The starting design was a 117-residue nanobody, modelled against a mostly helical patch of the ethyl tert-butyl ether degradation protein EthD from Cyanobacteriota.

Target: MMIKFVYCIRKRADLSDEEFHTYWREKHEAFIRTLTKTLRAKKYIQSHTINTPINAELVRGRGLDTPAYDGVTEIWWESMEDFLASVNSPEGMEAAQRYIAGRCKLC

Starting nanobody: QVQLQESGGGLVQPGGSLRLSCAASGSSISGYVMGWYRQAPGKQRELVAAISTGGTTLYADSVKGRFTISRDNAKNTVYLQMNSLKPEDTAVYYCTALDLATMEYYWGQGTQVTVSS

Predicted starting complex, target first:
């Protein structure tokens, strides 16, 4: 049974939108391609929030008290067993720590 | 954020049994992947067993059929039942917790298990 990890992202307040999306798309992506191999992830998607006036309208119309996220990361594994094997391997633990470090630069 | 304290280690004869406990504090373990690792002198630390938030388990080949990992979220505790112990199981055993929200790993201080005649 395939599983998906979903992470919703808010950029650091001191980053411009352009800085955040450029770093995430261009510099962080190379790390994530390596991560796919090391963590045995089957699929990885970055969804970048489009900056439009509709975002605020959707938040208000739904009665939400927080703004839209700046992006979403989705990562798939073939099974929970594969996920457990990957995050409990020495290489996977190192990759996960590098992911945390990269996330700290964005969030 | 979570603190882990192992207990239940000791000296046991080959063929014997031990039950290790890992008491967690600071956070509920319900959101964590829990695990046991071991490290023998001069060897790399290796996975023994892991258990997901939903109860899916993974075992090292060397312990399958002999060891059982379990979790009791109400007691905030993870266990490792170790049966049919062998001298090669001698190691310091570490409890681990992986926070799925942050991907941060937490480690206990370890408990010694010695299997000897």
């Amino acid at each position: 049974m395939m599983i998906k990890f979903v992470y919703c992202i808010r950029k650091r307040a001191d980053l411009s939108d352009e800085e955040f999306h450029t770093y995430w798309r261009e510099k962080h992506e190379a790390f994530i391609r390596t991560l796919t191999k090391t963590l045995r992830a089957k699929k990885y998607i970055q969804s970048h929030t489009i900056n439009t006036p509709i975002n605020a309208e959707l938040v208000r119309g739904r009665g939400l008290d927080t703004p839209a996220y700046d992006g979403v990361t989705e990562i798939w594994w073939e099974s929970m067993e594969d996920f457990l094997a990957s995050v409990n391997s020495p290489e996977g633990m190192e990759a996960a720590q590098r992911y945390i470090a990269g996330r700290c630069k964005l969030c | 954020q979570v603190q882990l304290q192992e207990s239940g280690g000791g000296l046991v004869q080959p063929g014997g049994s031990l039950r290790l406990s890992c008491a967690a504090s600071g956070s509920s373990i319900s959101g964590y992947v829990m695990g046991w690792y071991r490290q023998a002198p001069g060897k790399q630390r290796e996975l023994v067993a892991a258990i997901s938030t939903g109860g899916t388990t993974l075992y090292a080949d060397s312990v399958k059929g002999r060891f059982t990992i379990s979790r009791d979220n109400a007691k905030n505790t993870v266990y490792l039942q170790m049966n049919s112990l062998k001298p090669e199981d001698t190691a310091v055993y570490y409890c681990t917790a992986l926070d799925l929200a942050t991907m941060e790993y937490y480690w206990g201080q370890g408990t010694q298990v010695t299997v000897s005649s």

Residues are numbered sequentially along each chain, not by an antibody scheme. The binder's Val33 in CDR1 and Ser52, Thr56 and Leu58 in CDR2 gathered around target Leu84. Its framework residues Tyr37, Leu47 and Trp107 covered target Asn88 and Met93, with Tyr37 hydrogen bonding to Asn88. CDR3 lay along target Phe83, Val87, Met93, Ala96 and Ile100. All structures and outcomes here were computed rather than measured, with each mutation's effect inferred from how a predictive model rated the interface.

The first step, p.Tyr32Ala in CDR1, made the modelled interaction stronger. Neither the tyrosine nor the alanine had a persistent contact with EthD, so the contacts did not explain the gain. Removing a bulky ring next to binder Val33 may have let the loop settle differently, but that is a guess. This variant became the working design.

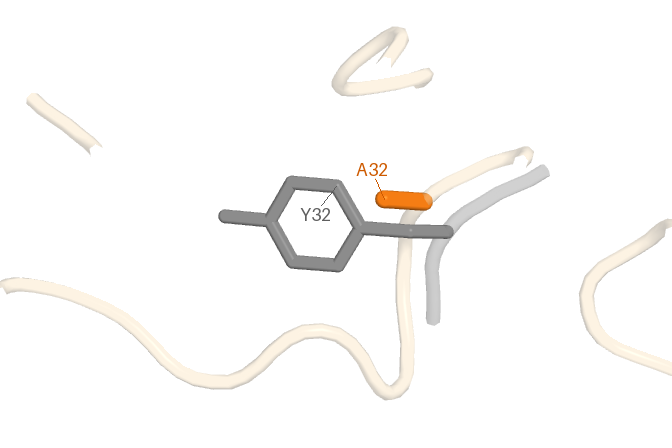
The binder's p.Tyr32Ala site, with the old side chain in gray and the new one in orange; target residues, blue in these close-ups, are too distant to appear here. Only one of the repeated predictions is pictured each time, with dashes for its possible hydrogen bonds; a bond that most other predictions lack is treated as absent in the text.

With p.Ser52Thr in CDR2, the modelled interaction became much weaker. Serine had rested against target Met80 and Leu84, whereas the threonine variant could not be placed reliably on the target. Threonine keeps the hydroxyl but adds a methyl group right beside the backbone, and there may have been no room for that branch against the helix. Even a conservative swap can be costly in a close fit. Ser52 stayed.

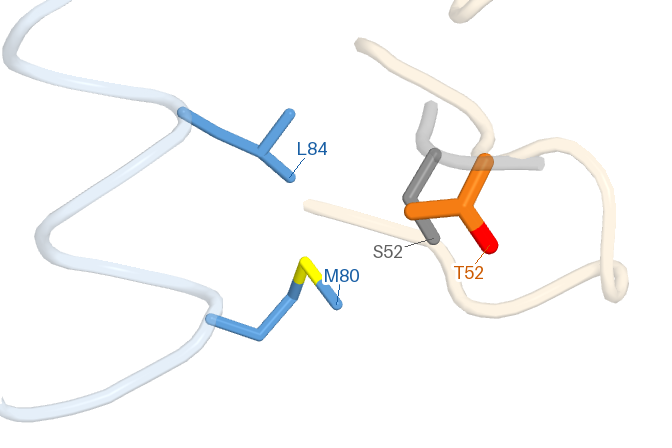
The binder's p.Ser52Thr mutation beside target Met80 and Leu84.

Next, p.Ala101Ser in CDR3 left the modelled interaction essentially unchanged. Alanine only grazed target Arg103, and serine did the same. The added hydroxyl apparently found no useful partner and caused no obstruction, and the working design kept its alanine.

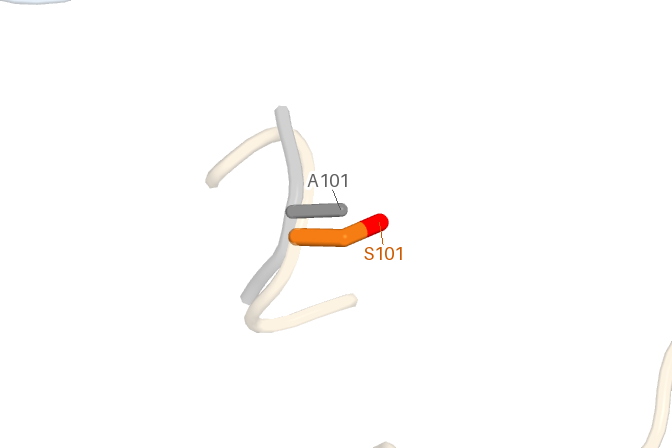
The binder's p.Ala101Ser site, with no target residue near enough to draw.

The CDR2 mutation p.Leu58Ala weakened the modelled interaction sharply and was dropped. Leucine had lain against target Leu84 and Ala85, and with alanine there was no dependable model of the complex. A methyl group cannot reach as far as a leucine side chain, so the likely cost was leaving this nonpolar part of the helix uncovered.

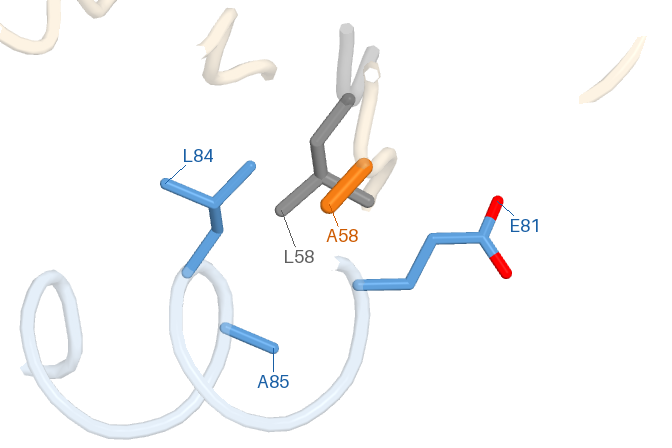
The binder's p.Leu58Ala mutation with target Glu81, Leu84 and Ala85.

Changing CDR2 and CDR3 together, p.Ala50Gly/p.Leu100His gave a far weaker modelled interaction. In the working design, binder Ala50 just brushed target Asn88, while binder Leu100 nestled against target Phe5 and Phe83. The variant's placement was too uncertain to read new contacts from it. Histidine is more polar than leucine and may have suited those phenyl rings poorly, while glycine could have loosened the start of CDR2. Either or both could have been responsible, and neither was kept.

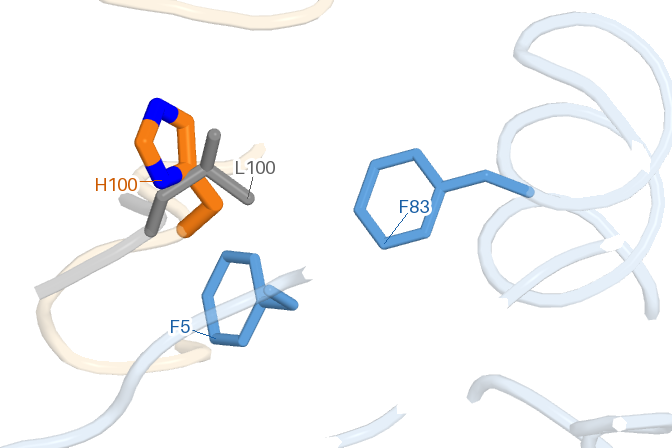
The binder's p.Leu100His mutation next to target Phe5 and Phe83.

After p.Tyr105Phe in CDR3, the modelled interaction was weaker. Tyrosine had hydrogen bonded to the backbone of target Val87 and pressed against Val87, Met93 and Ala96. Phenylalanine still met Val87 and Met93, but lost both the hydrogen bond and the Ala96 contact. Since the side chains differ only by a hydroxyl, that group probably helped to anchor and orient the ring. Tyr105 was retained.

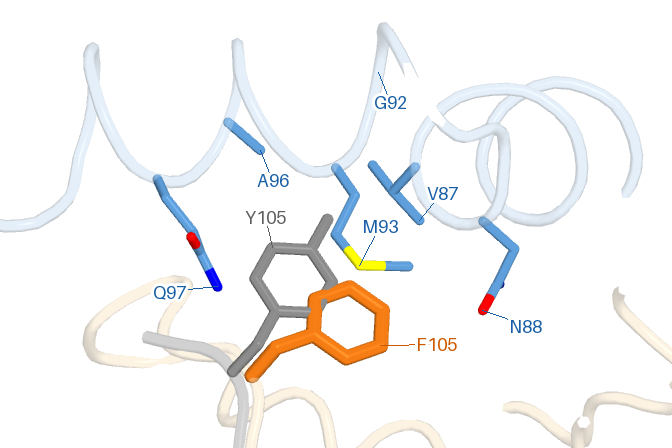
The binder's p.Tyr105Phe mutation among target residues including Val87, Met93 and Ala96.

At the same position, p.Tyr105Asn weakened the modelled interaction greatly. The tyrosine's contacts with target Val87, Met93 and Ala96 gave way to a complex with no well-defined arrangement. Asparagine can form hydrogen bonds, but it was presumably too short to reach the same backbone partner, and it offered little nonpolar surface in place of the ring. It was not carried forward.

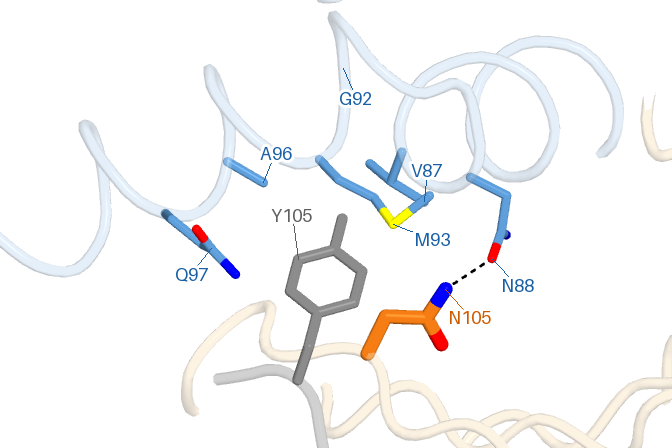
The binder's p.Tyr105Asn mutation, with target Val87, Asn88, Met93 and Ala96 among the residues shown.

The step to p.Met103Trp in CDR3 strengthened the modelled interaction. Methionine had leaned only on target Ile100. Tryptophan kept that contact, reached target Trp77, Phe83, Val87, Ala96 and Ala101, and formed a hydrogen bond with target Tyr7. Nearby, binder Tyr105 picked up a contact with target Gln97.

The indole appeared to fill a hydrophobic pocket between the target's helices and strands that methionine had left largely empty. Tryptophan suits such a site because it combines a broad, rigid surface with an NH group that can donate a hydrogen bond. The mutation joined p.Tyr32Ala in the working design.

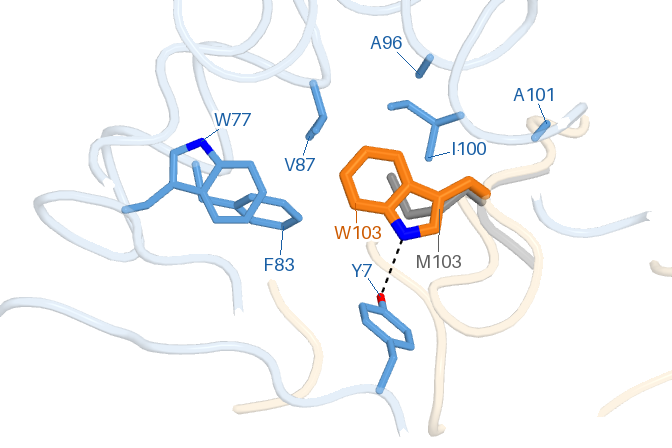
The binder's p.Met103Trp mutation with target Tyr7, Trp77, Phe83, Val87, Ala96, Ile100 and Ala101.

Then came p.Thr53Ser/p.Leu98Phe, and the modelled interaction grew stronger. Binder position 53 in CDR2 made no lasting target contact as either residue, and position 98 in CDR3 touched target Val87 both before and after. The visible change was at binder Trp103, which gained target Leu35, Leu39 and Ile75 while giving up Phe83 and Val87. The larger phenylalanine may have nudged the indole into a better seat, although an indirect effect of the serine could not be excluded. Both mutations were carried forward, with no way to divide the credit.

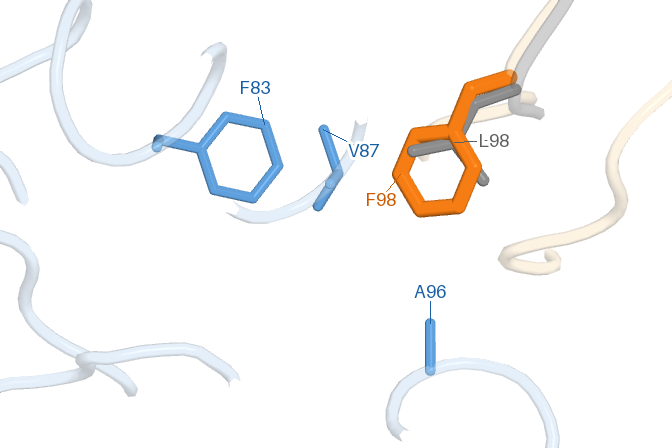
The binder's p.Leu98Phe mutation near target Phe83, Val87 and Ala96.

The CDR3 pair p.Leu100Met/p.Trp103Ile made the modelled interaction much weaker. Methionine preserved the leucine's contacts with target Phe5 and Phe83, but the backbone hydrogen bond from this position to target Tyr7 disappeared. Isoleucine touched target Tyr7, Ala96 and Tyr99, yet lacked the tryptophan's hydrogen bond to Tyr7 and its reach to Leu35, Leu39, Ile75, Trp77 and Ile100. A backbone hydrogen bond gained between binder Thr102 and target Arg103 did not compensate. An underfilled pocket was a plausible cause, though the mutations were not tested separately. The pair was discarded.

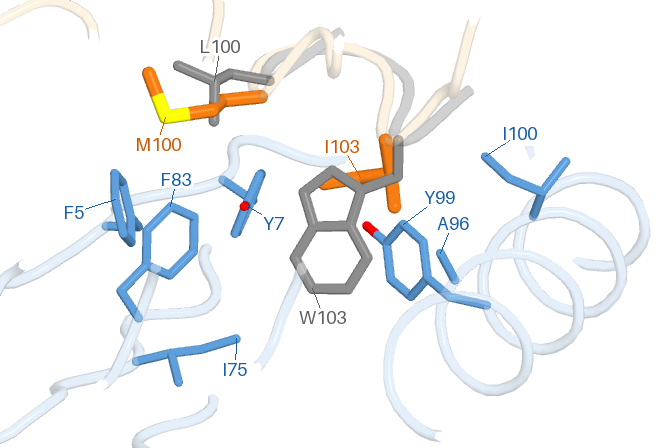
The binder's p.Leu100Met/p.Trp103Ile mutations with target Phe5, Tyr7, Ile75, Phe83, Ala96, Tyr99 and Ile100.

For p.Trp103Gln/p.Tyr105Ser, the result was a far weaker modelled interaction. Binder Trp103 had occupied the pocket beside target Tyr7, and binder Tyr105 had spanned target Val87, Met93 and Ala96. With both rings replaced, no convincing docked arrangement emerged. Glutamine and serine can still hydrogen bond, which suggested that polar groups alone could not replace the size and shape of the aromatics, though their separate costs were unknown. The working design stayed as it was.

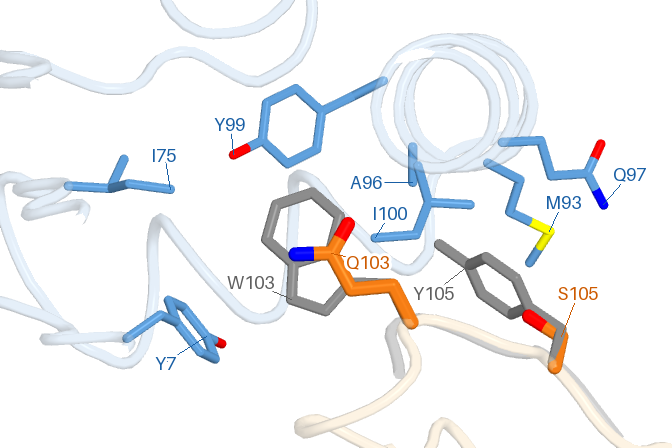
The p.Trp103Gln/p.Tyr105Ser variant overlaid on the working design's pose, with target residues including Tyr7, Ile75, Met93 and Ala96.

In CDR1, p.Val33Pro weakened the modelled interaction. Proline touched target Leu84 as valine had, but contacts shifted in CDR3. Binder Phe98 gained target Phe83, while binder Trp103 returned to target Phe83 and Val87 and lost Leu35, Ile75 and Tyr99. Proline restricts the backbone and has no amide hydrogen, so it may have disturbed the support for the neighbouring loop and drawn the indole toward its earlier seat. Val33 remained.

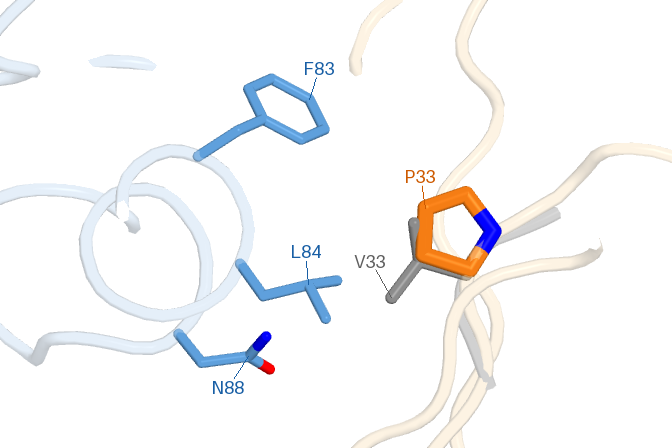
The binder's p.Val33Pro mutation alongside target Phe83, Leu84 and Asn88.

With p.Ile51Thr in CDR2, the modelled interaction held about level. Neither residue engaged the target consistently. This position usually points into a nanobody's own core, so an unchanged interface said little about whether the fold would welcome a more polar residue. Isoleucine was kept.

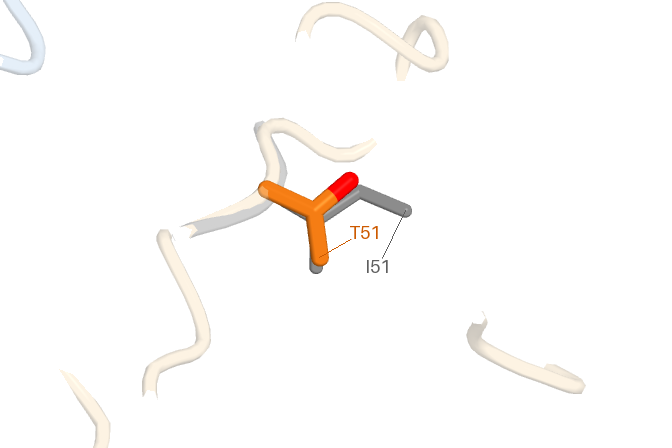
The binder's p.Ile51Thr site, with no target residue within drawing range.

Combining p.Ala50Leu/p.Trp103Leu left the modelled interaction a great deal weaker. Binder Ala50 had sat at the edge of target Asn88 and binder Trp103 in the hydrophobic pocket, but the variant gave no trustworthy placement. Leucine may have been too large for the first site and too small for the second, where it also could not supply a side-chain hydrogen bond to target Tyr7. The step did not distinguish these possibilities, and both mutations were set aside.

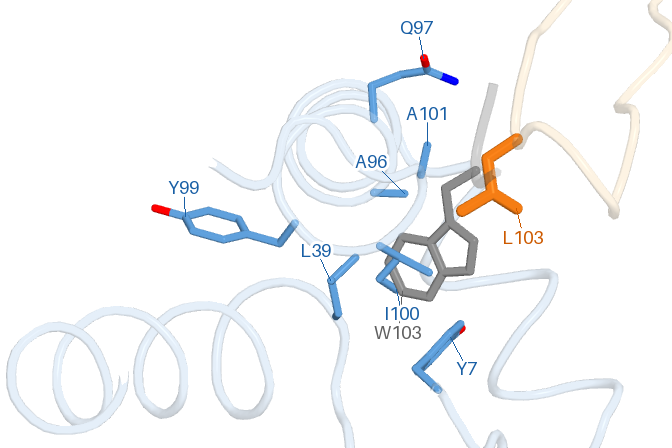
The binder's p.Trp103Leu mutation with target residues including Tyr7, Leu39, Ala96, Tyr99 and Ile100.

Under p.Ala50His/p.Ala101Asp, the modelled interaction weakened steeply. Binder Ala50 and Ala101 had made only glancing contact with target Asn88 and Tyr7, respectively, and the variant's position on EthD was unresolved. Histidine might have crowded the interface, or aspartate might have brought an unpaired charge to the rim of a nonpolar pocket. Those light contacts did not settle the cause. Both alanines stayed.

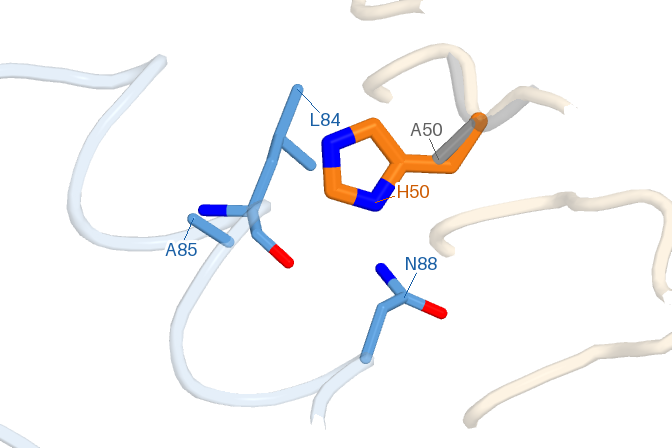
The binder's p.Ala50His mutation, with the variant superimposed on the working design's pose beside target Leu84, Ala85 and Asn88.

The mutation p.Tyr105Leu produced a much weaker modelled interaction and was not adopted. Tyrosine had provided its hydrogen bond to the backbone of target Val87 and its packing against Val87, Met93 and Ala96, whereas leucine yielded no reliable complex. Phenylalanine had cost less on an earlier working design, which suggested that the flat ring mattered as well as the hydroxyl, and that hydrophobicity alone was insufficient.

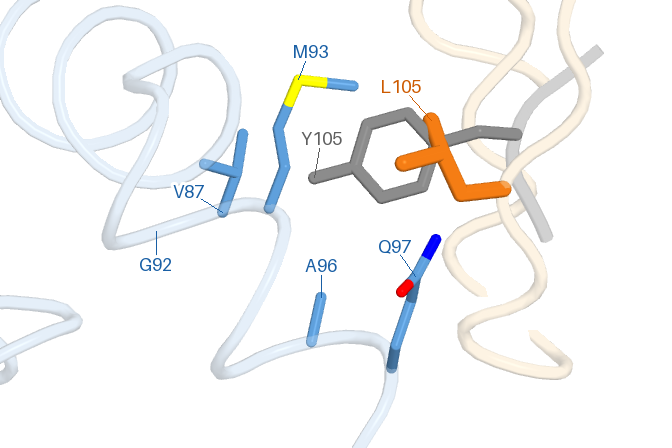
The binder's p.Tyr105Leu mutation with target Val87, Gly92, Met93, Ala96 and Gln97.

The best design overall carried p.Tyr32Ala/p.Thr53Ser/p.Leu98Phe/p.Met103Trp. Its modelled interaction was far stronger than that of the starting nanobody, and its interface was predicted with confidence.

Final nanobody: QVQLQESGGGLVQPGGSLRLSCAASGSSISGAVMGWYRQAPGKQRELVAAISSGGTTLYADSVKGRFTISRDNAKNTVYLQMNSLKPEDTAVYYCTAFDLATWEYYWGQGTQVTVSS

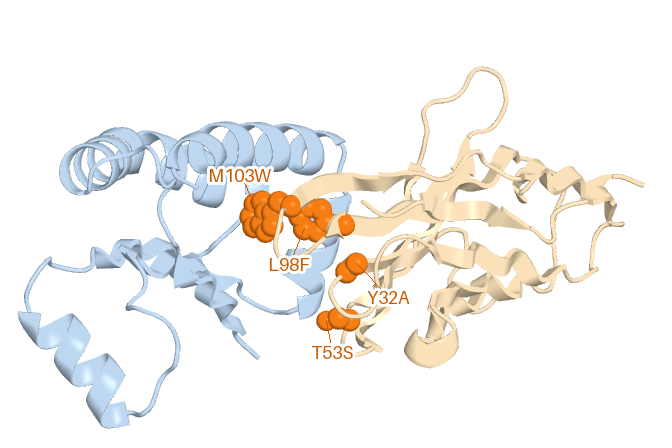
The whole final complex, with EthD in pale blue, the nanobody in pale orange and the side chains that differ from the start as orange spheres.

For this face of EthD, the predictions favored a binder with large aromatic CDR3 side chains that could also hydrogen bond. Binder Trp103 filled the pocket lined by target Leu35, Leu39, Ile75, Trp77, Ala96, Tyr99 and Ile100 while bonding to Tyr7, and binder Tyr105 combined ring packing with a bond to the backbone of target Val87. Beside them, binder Leu100 covered target Phe5 and Phe83, and binder Phe98, favored together with Ser53, met target Val87. Around target Leu84, the preferred binder residues were valine at 33, a small serine at 52 and a full-length leucine at 58. The framework's Tyr37, Leu47 and Trp107 covered target Asn88 and Met93 but were never varied, and alanine was favored over tyrosine at binder position 32, outside the contact surface.

The predictions argued against removing the hydroxyl or ring at binder position 105, branching at 52, shortening 58 or putting proline at 33. They also disfavored smaller replacements for Trp103, anything tried in place of Ala50, histidine or methionine at 100 and aspartate at 101, although that evidence came only from paired mutations.